# Editing an antibody against pyridoxine/pyridoxamine 5'-phosphate oxidase

The target sequence, from a Terrabacteria group pyridoxine/pyridoxamine 5'-phosphate oxidase: MLHVFYFTTNRSSMRVKQYINNTKACIYFCDKRFFRGVMLKGTMEVLQDNNSKEMIWQEGDTMYYSKGAIDPDYCVLKFTAESGRFYSNFKSEDLDC

The starting antibody Fv, with heavy (HC) and light (LC) chains each numbered sequentially: VH: EVKLEESGGGLVQPGGSMKLSCATSGFILELYEIDWVRQSPEKGLEWVAEIASKNFFYATYYAESVKGRFTISRDDSKRRVYLQMNTLRAEDTGIYYCTGNRWYYGPLPYWGQGTLVTVSA VL: DVVMTQTPLSLPVSLGNQASISCRSSQSLLDDDGNNLLHWYLQKPGQSPKLLIYKASNRASGVPDRFSGSGSGTDFTLKISRVEAEDLGVYFCSQSYRAPFTFGSGTKLEIK

Predicted starting complex, target first:
């Protein structure tokens, strides 16, 4: 079973435009509070339809998108991971998604 | 509409064990990191443990004062998070809150009402 | 660990007056994205803490605009422009810049 990740980002950002044109991706996201990070290889899809945006919407997201889930700058990225690596506390673990 | 509700606290002797439960509703739990924070008159508010969201593969982290004695876990299908506390000490006495957050910048916006743990001989 | 130092510990104030609470951290809380990872909570009697201000200056949902936060790096201030009776309780600052997350010792706001 592929491991699927969902992210929110601005529709007009440089990163969103890159993903629309090229679905193959390597992503890295980290959390310096715990010195943890994740690197993933896979495919990225930009979800622009309101049903997908409402599916991921959480009550607190109004802090960033004042018009709610229909905010035109609210955008959802669906990442289907094929492989990756998790880092925490100077250890790493290969992920087979 | 976001709710967290702790249960399982009570009186326990030093060296004993206790398991706290945090029932959650009103959000998709797998997207959230969940932290336990305790409060005592002597030490104030003290972070105890975190279990990460799915994005960080549910990794677990502990304060040094509880490492090796406490275990945080989650069951997303039951919408619950647990804190297993072993080898309890008097300094573990306090009100234990579960808290929820999905933003990596770390404000803890959602707190339960707390459950009292008293460790006394 | 990041040490959070709050002053004053007790703050008597008359209704309608301004209140000001200071929080200092032992290291900078400014992250690489320009966010100050310093937050303010109010704990009313018999209740759990409730988020007031996140990232130094942003009011949480439902928090009145008489509450404001300011500061950067290591020095932060919470102000209440016109204290009302429902503002009574203990105010805590906290940092989420680095685990373990740490809290100030609290400031008890009380009516003169």
């Amino acid at each position: 079973m592929l491991h699927v990740f969902y992210f929110t980002t601005n529709r007009s950002s440089m990163r969103v435009k890159q993903y629309i044109n090229n679905t193959k991706a390597c992503i890295y996201f980290c959390d310096k509070r715990f010195f943890r990070g994740v690197m993933l290889k896979g495919t990225m899809e930009v979800l622009q339809d309101n049903n997908s945006k409402e599916m991921i919407w959480q009550e607190g997201d109004t802090m960033y998108y004042s018009k709610g889930a229909i905010d035109p700058d609210y955008c959802v990225l669906k990442f289907t991971a094929e492989s990756g690596r998790f880092y925490s506390n100077f250890k790493s673990e290969d992920l087979d998604c | 509409e976001v709710k967290l509700e702790e249960s399982g606290g009570g009186l326990v002797q030093p060296g004993g064990s206790m398991k706290l439960s945090c029932a959650t509703s009103g959000f998709i739990l797998e997207l959230y990191e969940i932290d336990w924070v305790r409060q005592s008159p002597e030490k104030g508010l003290e972070w105890v443990a975190e279990i990460a969201s799915k994005n960080f593969f549910y990794a677990t982290y502990y304060a040094e004062s509880v490492k090796g004695r406490f275990t945080i876990s989650r069951d997303d299908s039951k919408r619950r998070v647990y804190l297993q506390m072993n080898t309890l000490r008097a300094e573990d006495t306090g009100i234990y809150y579960c808290t929820g957050n999905r933003w990596y910048y770390g404000p803890l916006p959602y707190w339960g009402q707390g459950t009292l743990v008293t460790v006394s001989a | 660990d990041v040490v959070m130092t709050q002053t004053p510990l007790s703050l008597p104030v008359s209704l309608g007056n301004q209140a000001s609470i200071s929080c200092r951290s032992s290291q900078s809380l400014l992250d690489d994205d320009g966010n100050n990872l310093l937050h303010w909570y109010l704990q009313k009697p018999g209740q759990s803490p409730k988020l007031l201000i996140y990232k130094a200056s942003n009011r949480a949902s439902g928090v009145p605009d008489r509450f404001s936060g300011s500061g950067s790096g290591t020095d932060f201030t919470l102000k209440i422009s016109r204290v009302e009776a429902e503002d009574l309780g203990v105010y805590f600052c906290s940092q989420s810049y680095r685990a373990p997350f740490t809290f100030g010792s609290g400031t008890k706001l009380e009516i003169k």

Every structure and binding outcome here is computed, not measured.

## HC Tyr32Phe + HC Glu33Asp + HC Lys54Gln

Relative to the starting design, this mutant is predicted to reduce binding. HC Glu33 starts out forming salt bridges with target Arg33 and Arg36, while the other two positions only graze the target. The shorter aspartate may reach those arginines less well, but the mutant cannot be placed confidently, and no single edit can be blamed.

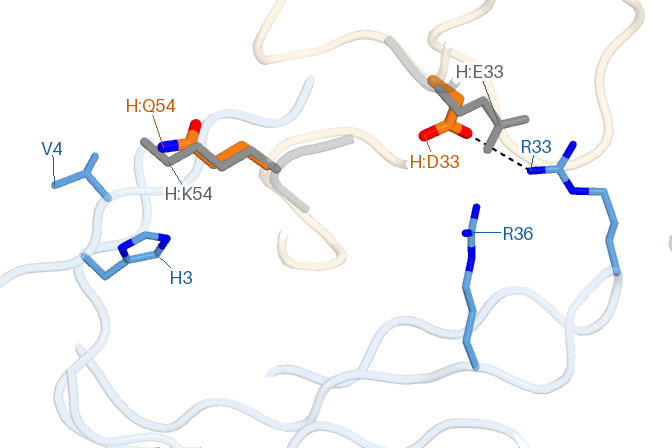
HC Glu33Asp and HC Lys54Gln with target His3, Val4, Arg33 and Arg36, showing old side chains in gray, new ones in orange and target residues in blue. Each close-up shows one of several predicted models, with close polar atoms joined by dashes; only those that persist from model to model count as bonds in the text.

## HC Leu31Thr + HC Asn55Tyr + LC Phe101Arg

These edits are expected to weaken binding greatly. Beforehand, HC Leu31 has no steady contact, HC Asn55 rests on target Phe29, and LC Phe101 lies against target Arg33 and Phe34. No reliable complex emerges, though trading an aromatic ring for a positive charge beside target Arg33 is a plausible cost.

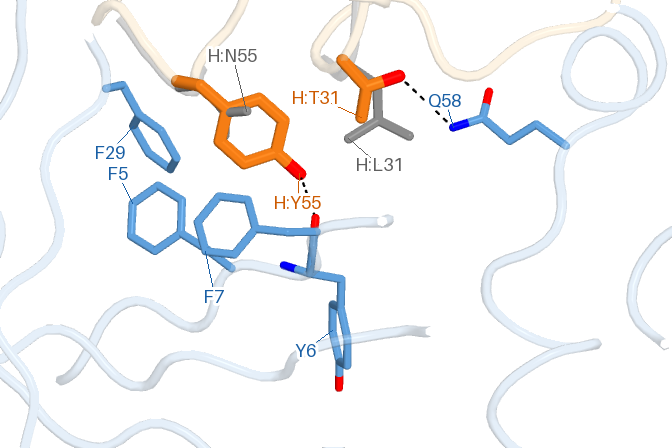
HC Asn55Tyr and HC Leu31Thr with target Phe5, Tyr6, Phe7, Phe29 and Gln58.

## LC Asp32Gly

LC Asp32Gly is likely a setback. This CDR-L1 aspartate forms a salt bridge with target Lys32. Glycine removes the charge and loosens the backbone, and either could explain the result, although the mutant's placement is uncertain.

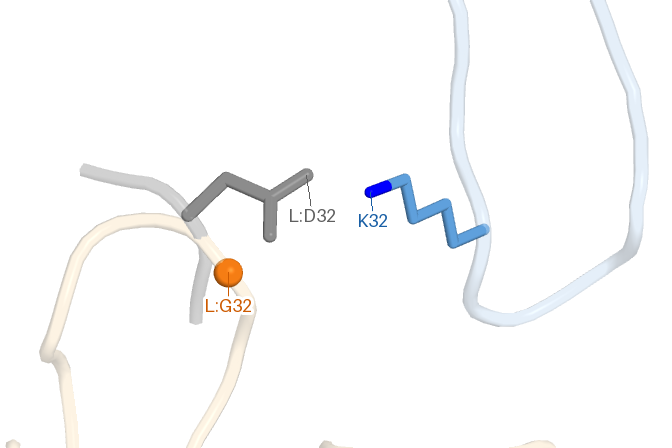
LC Asp32Gly with target Lys32.

## HC Ala52Trp

HC Ala52Trp makes predicted binding much weaker. The small CDR-H2 alanine only brushes target Arg36, which HC Glu50, HC Phe56 and HC Tyr61 also contact. Tryptophan probably overcrowds this spot, but there is no dependable structure to confirm it.

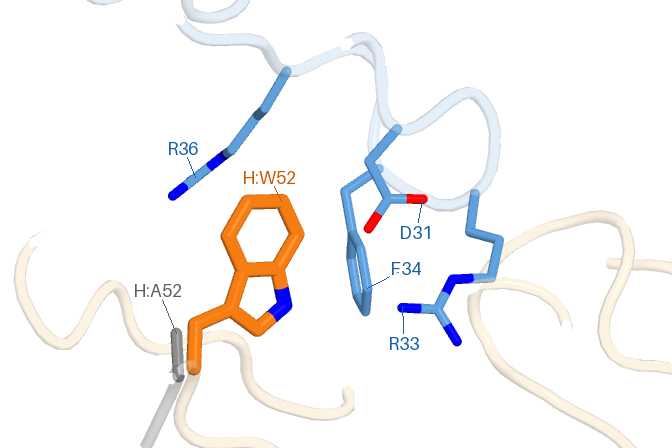
HC Ala52Trp with target Asp31, Arg33, Phe34 and Arg36.

## HC Tyr104Phe + HC Tyr110Asn + LC Tyr54Phe

The computed verdict is essentially unchanged binding, so the starting design stays. HC Phe104 loses the tyrosine's backbone hydrogen bond to target Arg33, and HC Asn110 gives up a glancing contact with target Gly60. LC Phe54 still meets target Met63, suggesting that the ring suffices there. Elsewhere, HC Trp103 gains contacts with target Thr8 and Tyr65, which may offset the losses.

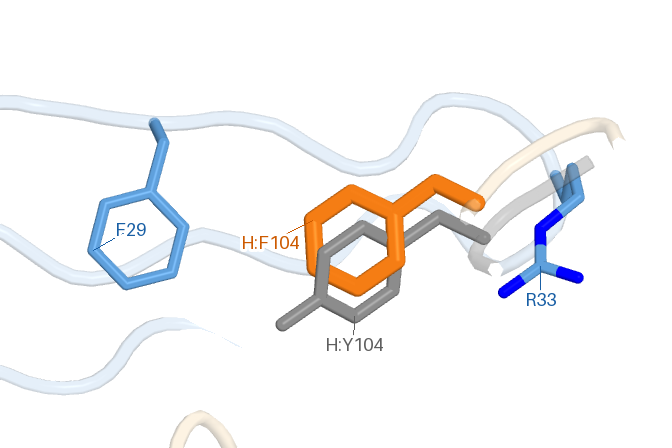
HC Tyr104Phe with target Phe29 and Arg33.

## HC Tyr32Leu + HC Phe56Tyr + LC Asp32Ala

This mutant's predicted effect is to reduce binding. HC Phe56 nestles among target Phe29, Cys30, Asp31, Arg36, Gly37, Val38 and Phe86, where an added hydroxyl may be hard to bury. LC Ala32 also cannot form the salt bridge to target Lys32. The new contacts are unresolved, as is each edit's share.

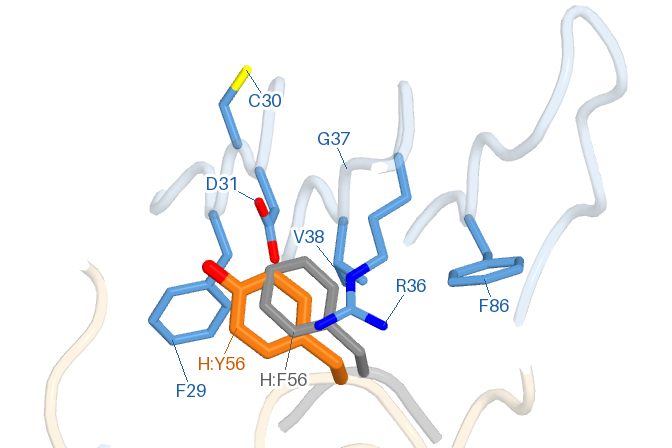
HC Phe56Tyr with target Phe29, Asp31, Arg36, Val38 and Phe86.

## HC Glu33Leu + HC Phe56Tyr + HC Phe57Ala

This combination is expected to weaken binding sharply. HC Phe57 in CDR-H2 covers a hydrophobic patch of target Phe5, Val38, Phe86 and Leu95, which alanine is probably too small to fill. The mutant also adds the hydroxyl next door and removes the charge facing target Arg33 and Arg36. Any of these could contribute, and the model settles on no clear arrangement.

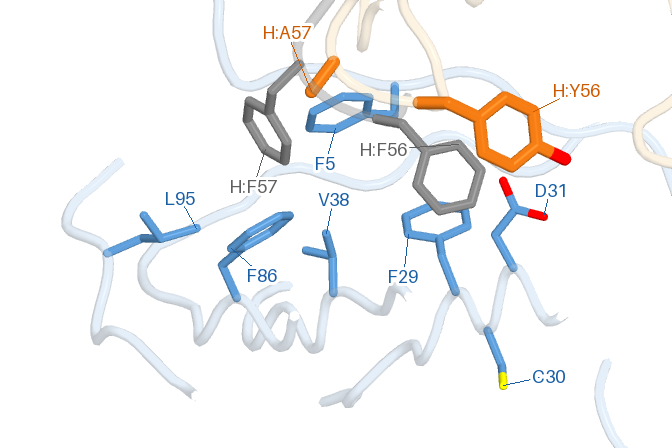
HC Phe56Tyr and HC Phe57Ala with target Phe5, Phe29, Val38, Phe86 and Leu95.

## HC Leu31Asn + HC Ala52Tyr + HC Tyr110Ser

This mutant is likely a major setback. None of the three original residues does more than skim the target, so lost contacts explain little. The complex is uncertain, but a second large ring replacing HC Ala52 again suggests too little room near target Arg36.

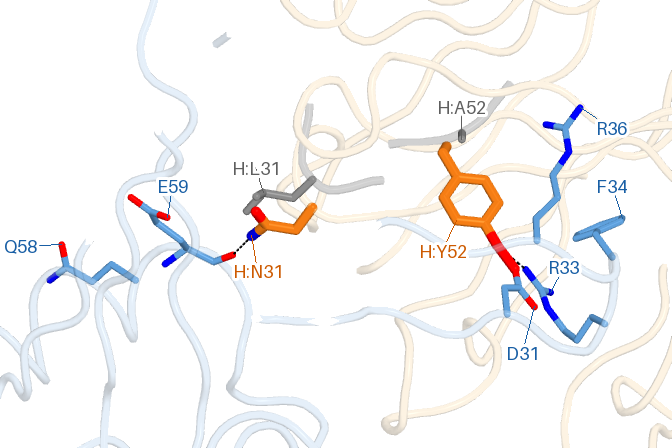
HC Ala52Tyr and HC Leu31Asn with target Asp31, Arg33, Phe34, Arg36, Gln58 and Glu59.

## HC Pro107Phe + HC Pro109Leu + LC Ala60Tyr

These edits make predicted binding stronger, and all three are carried forward. None of the old residues has a steady target contact. Now HC Phe107 in CDR-H3 and LC Tyr60 in CDR-L2 press against target Met63, while HC Leu109 lightly touches it and target Gly60. Methionine's flexible, sulfur-containing side chain suits aromatic neighbors, which may explain the gain.

Elsewhere, HC Trp103 picks up target Phe29 and Asp31, and HC Tyr32 gains a hydrogen bond to target Gln58. HC Glu33 loses both salt bridges, but also its unfavorable closeness to target Asp31.

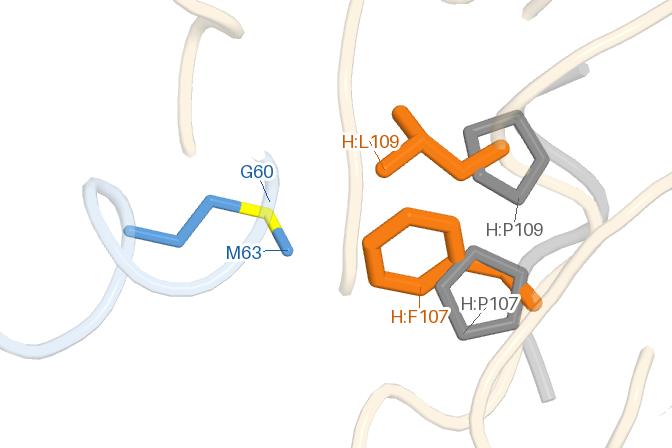
HC Pro107Phe and HC Pro109Leu with target Gly60 and Met63.

## HC Tyr32Leu

The computed verdict on HC Tyr32Leu is improved binding, making this the best design so far. The CDR-H1 leucine still leans on target Gln58 but gives up the hydrogen bond. HC Ile28 shifts from target Ile56 and Gln58 to Met55, HC Arg102 gains a hydrogen bond to the backbone of target Ile56, and the HC Trp103 backbone gains one to target Arg33.

The smaller side chain may let these loops settle better. This edit appeared earlier in a losing mutant, so a group's result need not apply to each member.

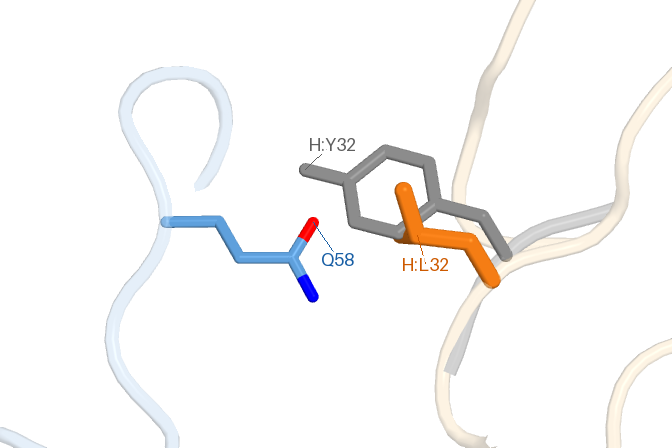
HC Tyr32Leu with target Gln58.

## HC Phe27Tyr + LC Tyr97Ile + LC Phe101Pro

Relative to the best design so far, this mutant is predicted to reduce binding. HC Tyr27 adds a hydrogen bond to the backbone of target Ile56, and LC Ile97 grazes target Arg33 as the tyrosine did. LC Pro101, however, loses the ring's contacts with target Arg33 and Phe34, and LC Tyr60 leaves target Met63. These losses may outweigh the new bond.

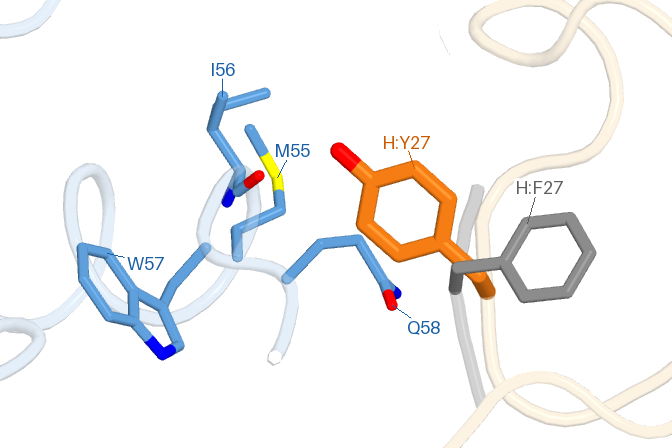
HC Phe27Tyr with target Met55, Ile56, Trp57 and Gln58.

## HC Ile28Tyr

HC Ile28Tyr is expected to weaken binding. Both side chains sit against target Met55. Elsewhere, HC Glu1 approaches the like-charged target Glu59, while CDR-H3 gains contacts with target Asp61. These mixed changes do not clearly explain the result.

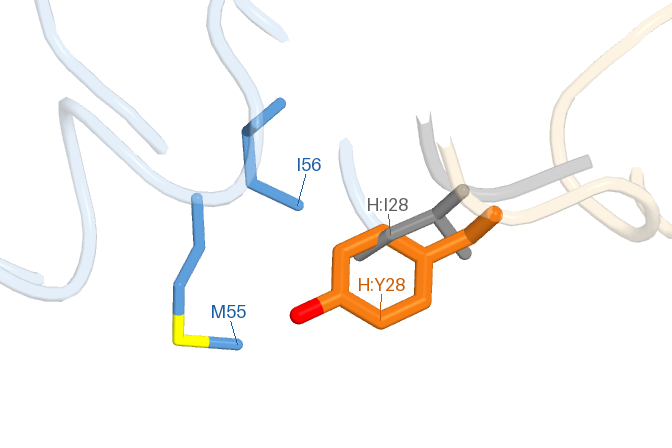
HC Ile28Tyr with target Met55 and Ile56.

## HC Glu30Arg + HC Asn101Thr + HC Tyr104Trp

This mutant is likely an improvement, and its edits are kept. HC Trp104 retains the packing and backbone hydrogen bond with target Tyr64 but loses a hydrogen bond to target Thr8. HC Arg30 just reaches target Tyr6, and HC Thr101, like the asparagine, has no steady contact. The contacts offer no clear reason for the gain.

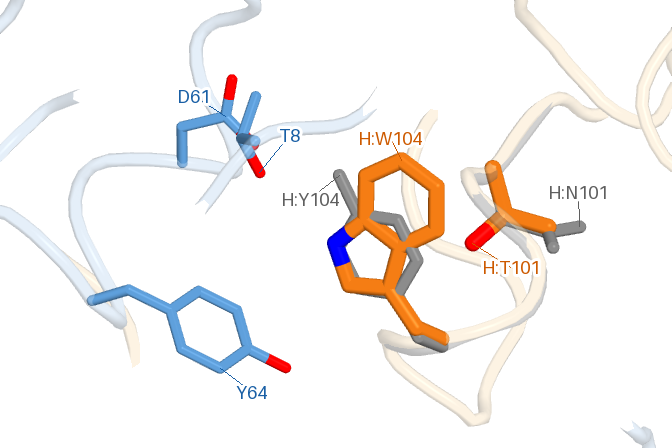
HC Tyr104Trp and HC Asn101Thr with target Thr8, Asp61 and Tyr64.

## HC Ile28Pro + HC Phe57Val + LC Ala99Thr

These edits make modelled binding far weaker. HC Pro28 loses target Met55. HC Val57 keeps target Phe86 and Leu95 and picks up Leu2, but no longer reaches Phe5 or Val38. LC Thr99 preserves the alanine's contacts, so suspicion falls on the HC edits, including another shrinking of HC Phe57.

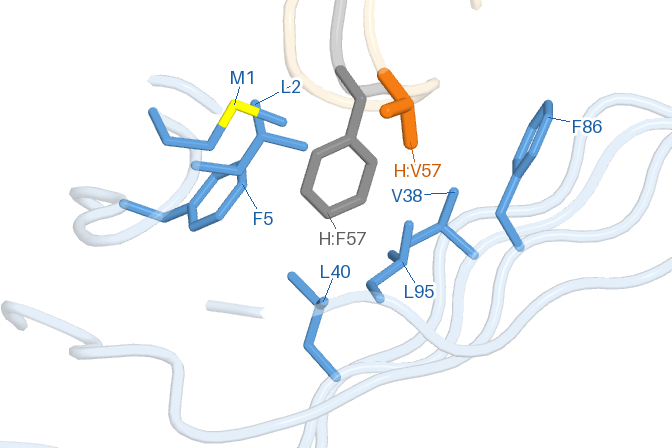
HC Phe57Val with target Leu2, Phe5, Val38, Phe86 and Leu95.

## HC Leu32Gly + HC Phe56Asn + HC Tyr110Trp

The predicted verdict is greatly reduced binding, with no trustworthy structure. Glycine removes the side chain that meets target Gln58, and tryptophan replaces a tyrosine that hydrogen bonds to the backbone of target Gly60. Small, polar asparagine also seems a poor substitute for HC Phe56 among target Phe29, Val38 and Phe86.

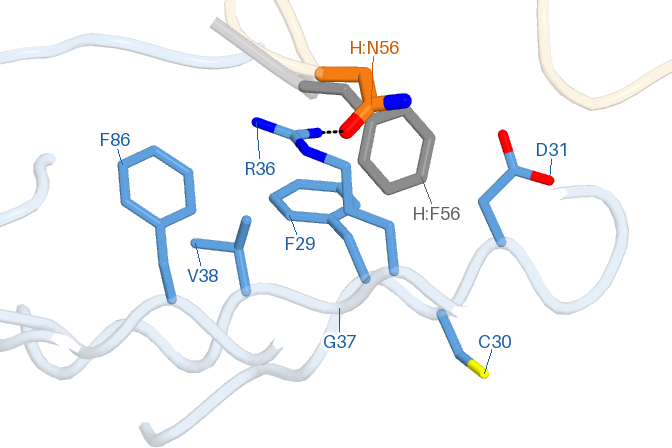
HC Phe56Asn with target Phe29, Asp31, Arg36, Val38 and Phe86.

## LC Phe101Arg

On its own, LC Phe101Arg is predicted to reduce binding sharply. This CDR-L3 position loses its packing against target Arg33 and Phe34 and instead brings a positive charge close to that arginine. HC Glu33 regains its salt bridges, apparently without compensating. Lost packing and repulsion are the likely causes, and they may also have hurt the earlier mutant carrying this edit.

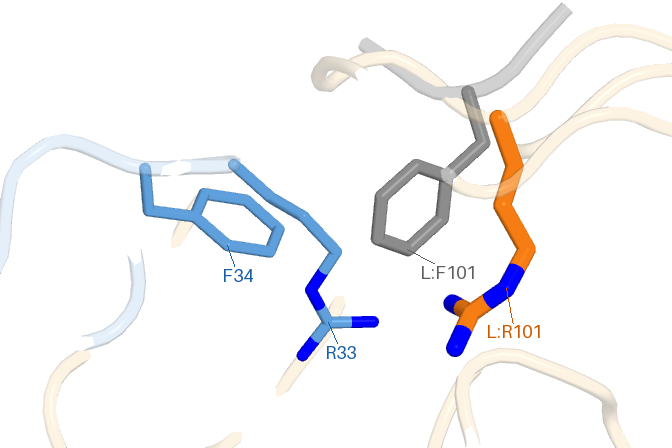
LC Phe101Arg with target Arg33 and Phe34.

## HC Leu32Asn + HC Tyr105Val + LC Arg98Leu

This trio is expected to weaken binding. HC Tyr105 in CDR-H3 lies across target Gly60, Met63 and Tyr64 and hydrogen bonds to Asp61, whereas valine keeps only the methionine contact. LC Leu98 still touches target Phe35 but loses the arginine's hydrogen bond to the backbone of target Lys32. HC Asn32 trades packing for a hydrogen bond to target Gln58, seemingly too little to repay these losses.

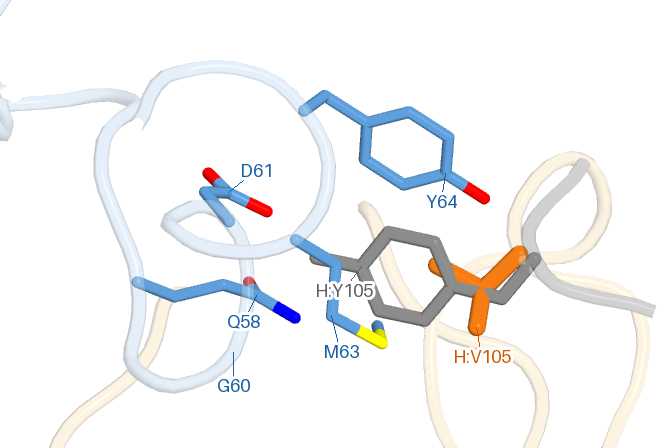
HC Tyr105Val with target Gln58, Gly60, Asp61, Met63 and Tyr64.

## HC Leu31His + HC Phe57Trp + LC Lys55Leu

This mutant is likely a large setback. In the best design so far, HC Leu31 contacts target Tyr6 and Ile56, HC Phe57 fills its hydrophobic patch, and LC Lys55 skims target Tyr64. Tryptophan may be too bulky and histidine too polar, but the mutant's position is too uncertain to tell.

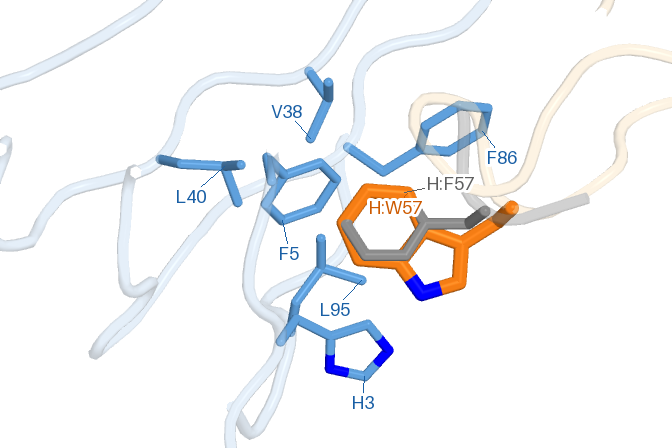
HC Phe57Trp with target His3, Phe5, Val38, Leu40, Phe86 and Leu95.

## What this target wants from a binder

The best design overall carries HC Glu30Arg + HC Tyr32Leu + HC Asn101Thr + HC Tyr104Trp + HC Pro107Phe + HC Pro109Leu + LC Ala60Tyr. It is predicted to bind far better than the start, with a confidently modelled interface.

Its sequence: VH: EVKLEESGGGLVQPGGSMKLSCATSGFILRLLEIDWVRQSPEKGLEWVAEIASKNFFYATYYAESVKGRFTISRDDSKRRVYLQMNTLRAEDTGIYYCTGTRWWYGFLLYWGQGTLVTVSA VL: DVVMTQTPLSLPVSLGNQASISCRSSQSLLDDDGNNLLHWYLQKPGQSPKLLIYKASNRYSGVPDRFSGSGSGTDFTLKISRVEAEDLGVYFCSQSYRAPFTFGSGTKLEIK

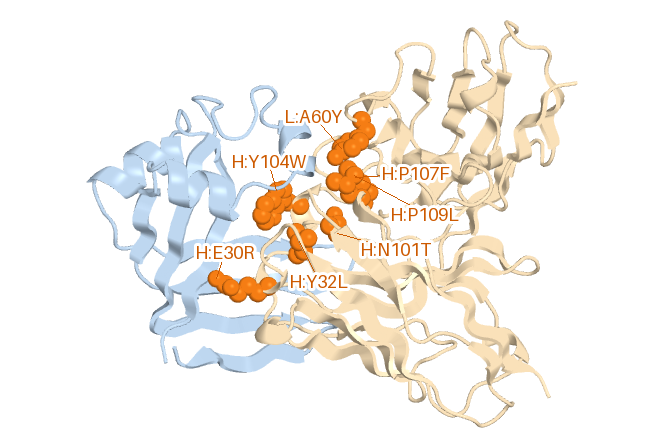
The whole final complex, with the target pale blue, the binder pale orange and side chains that differ from the start as orange spheres.

The predictions favor keeping HC Phe56 and HC Phe57 on the hydrophobic strand surface around target Val38 and Phe86. Every mutant replacing either fares worse, though always alongside other edits. Around target Lys32 to Arg36, they favor the ring of LC Phe101 and the negative charge of LC Asp32, with the HC Glu50 salt bridge and HC Trp103 contacts also in place.

On the target's helical stretch, the predictions favor aromatic rings around Met63, supplied by HC Tyr105, HC Phe107, LC Tyr54 and LC Tyr60. Nearby, HC Arg102 pairs with target Asp61 and HC Trp104 meets target Tyr64. HC Leu32, against target Gln58, is the only improvement traced to a single edit.

The changes to avoid, by these predictions, are large rings replacing HC Ala52, tyrosine replacing HC Ile28, arginine replacing LC Phe101, and loss of the aspartate facing target Lys32.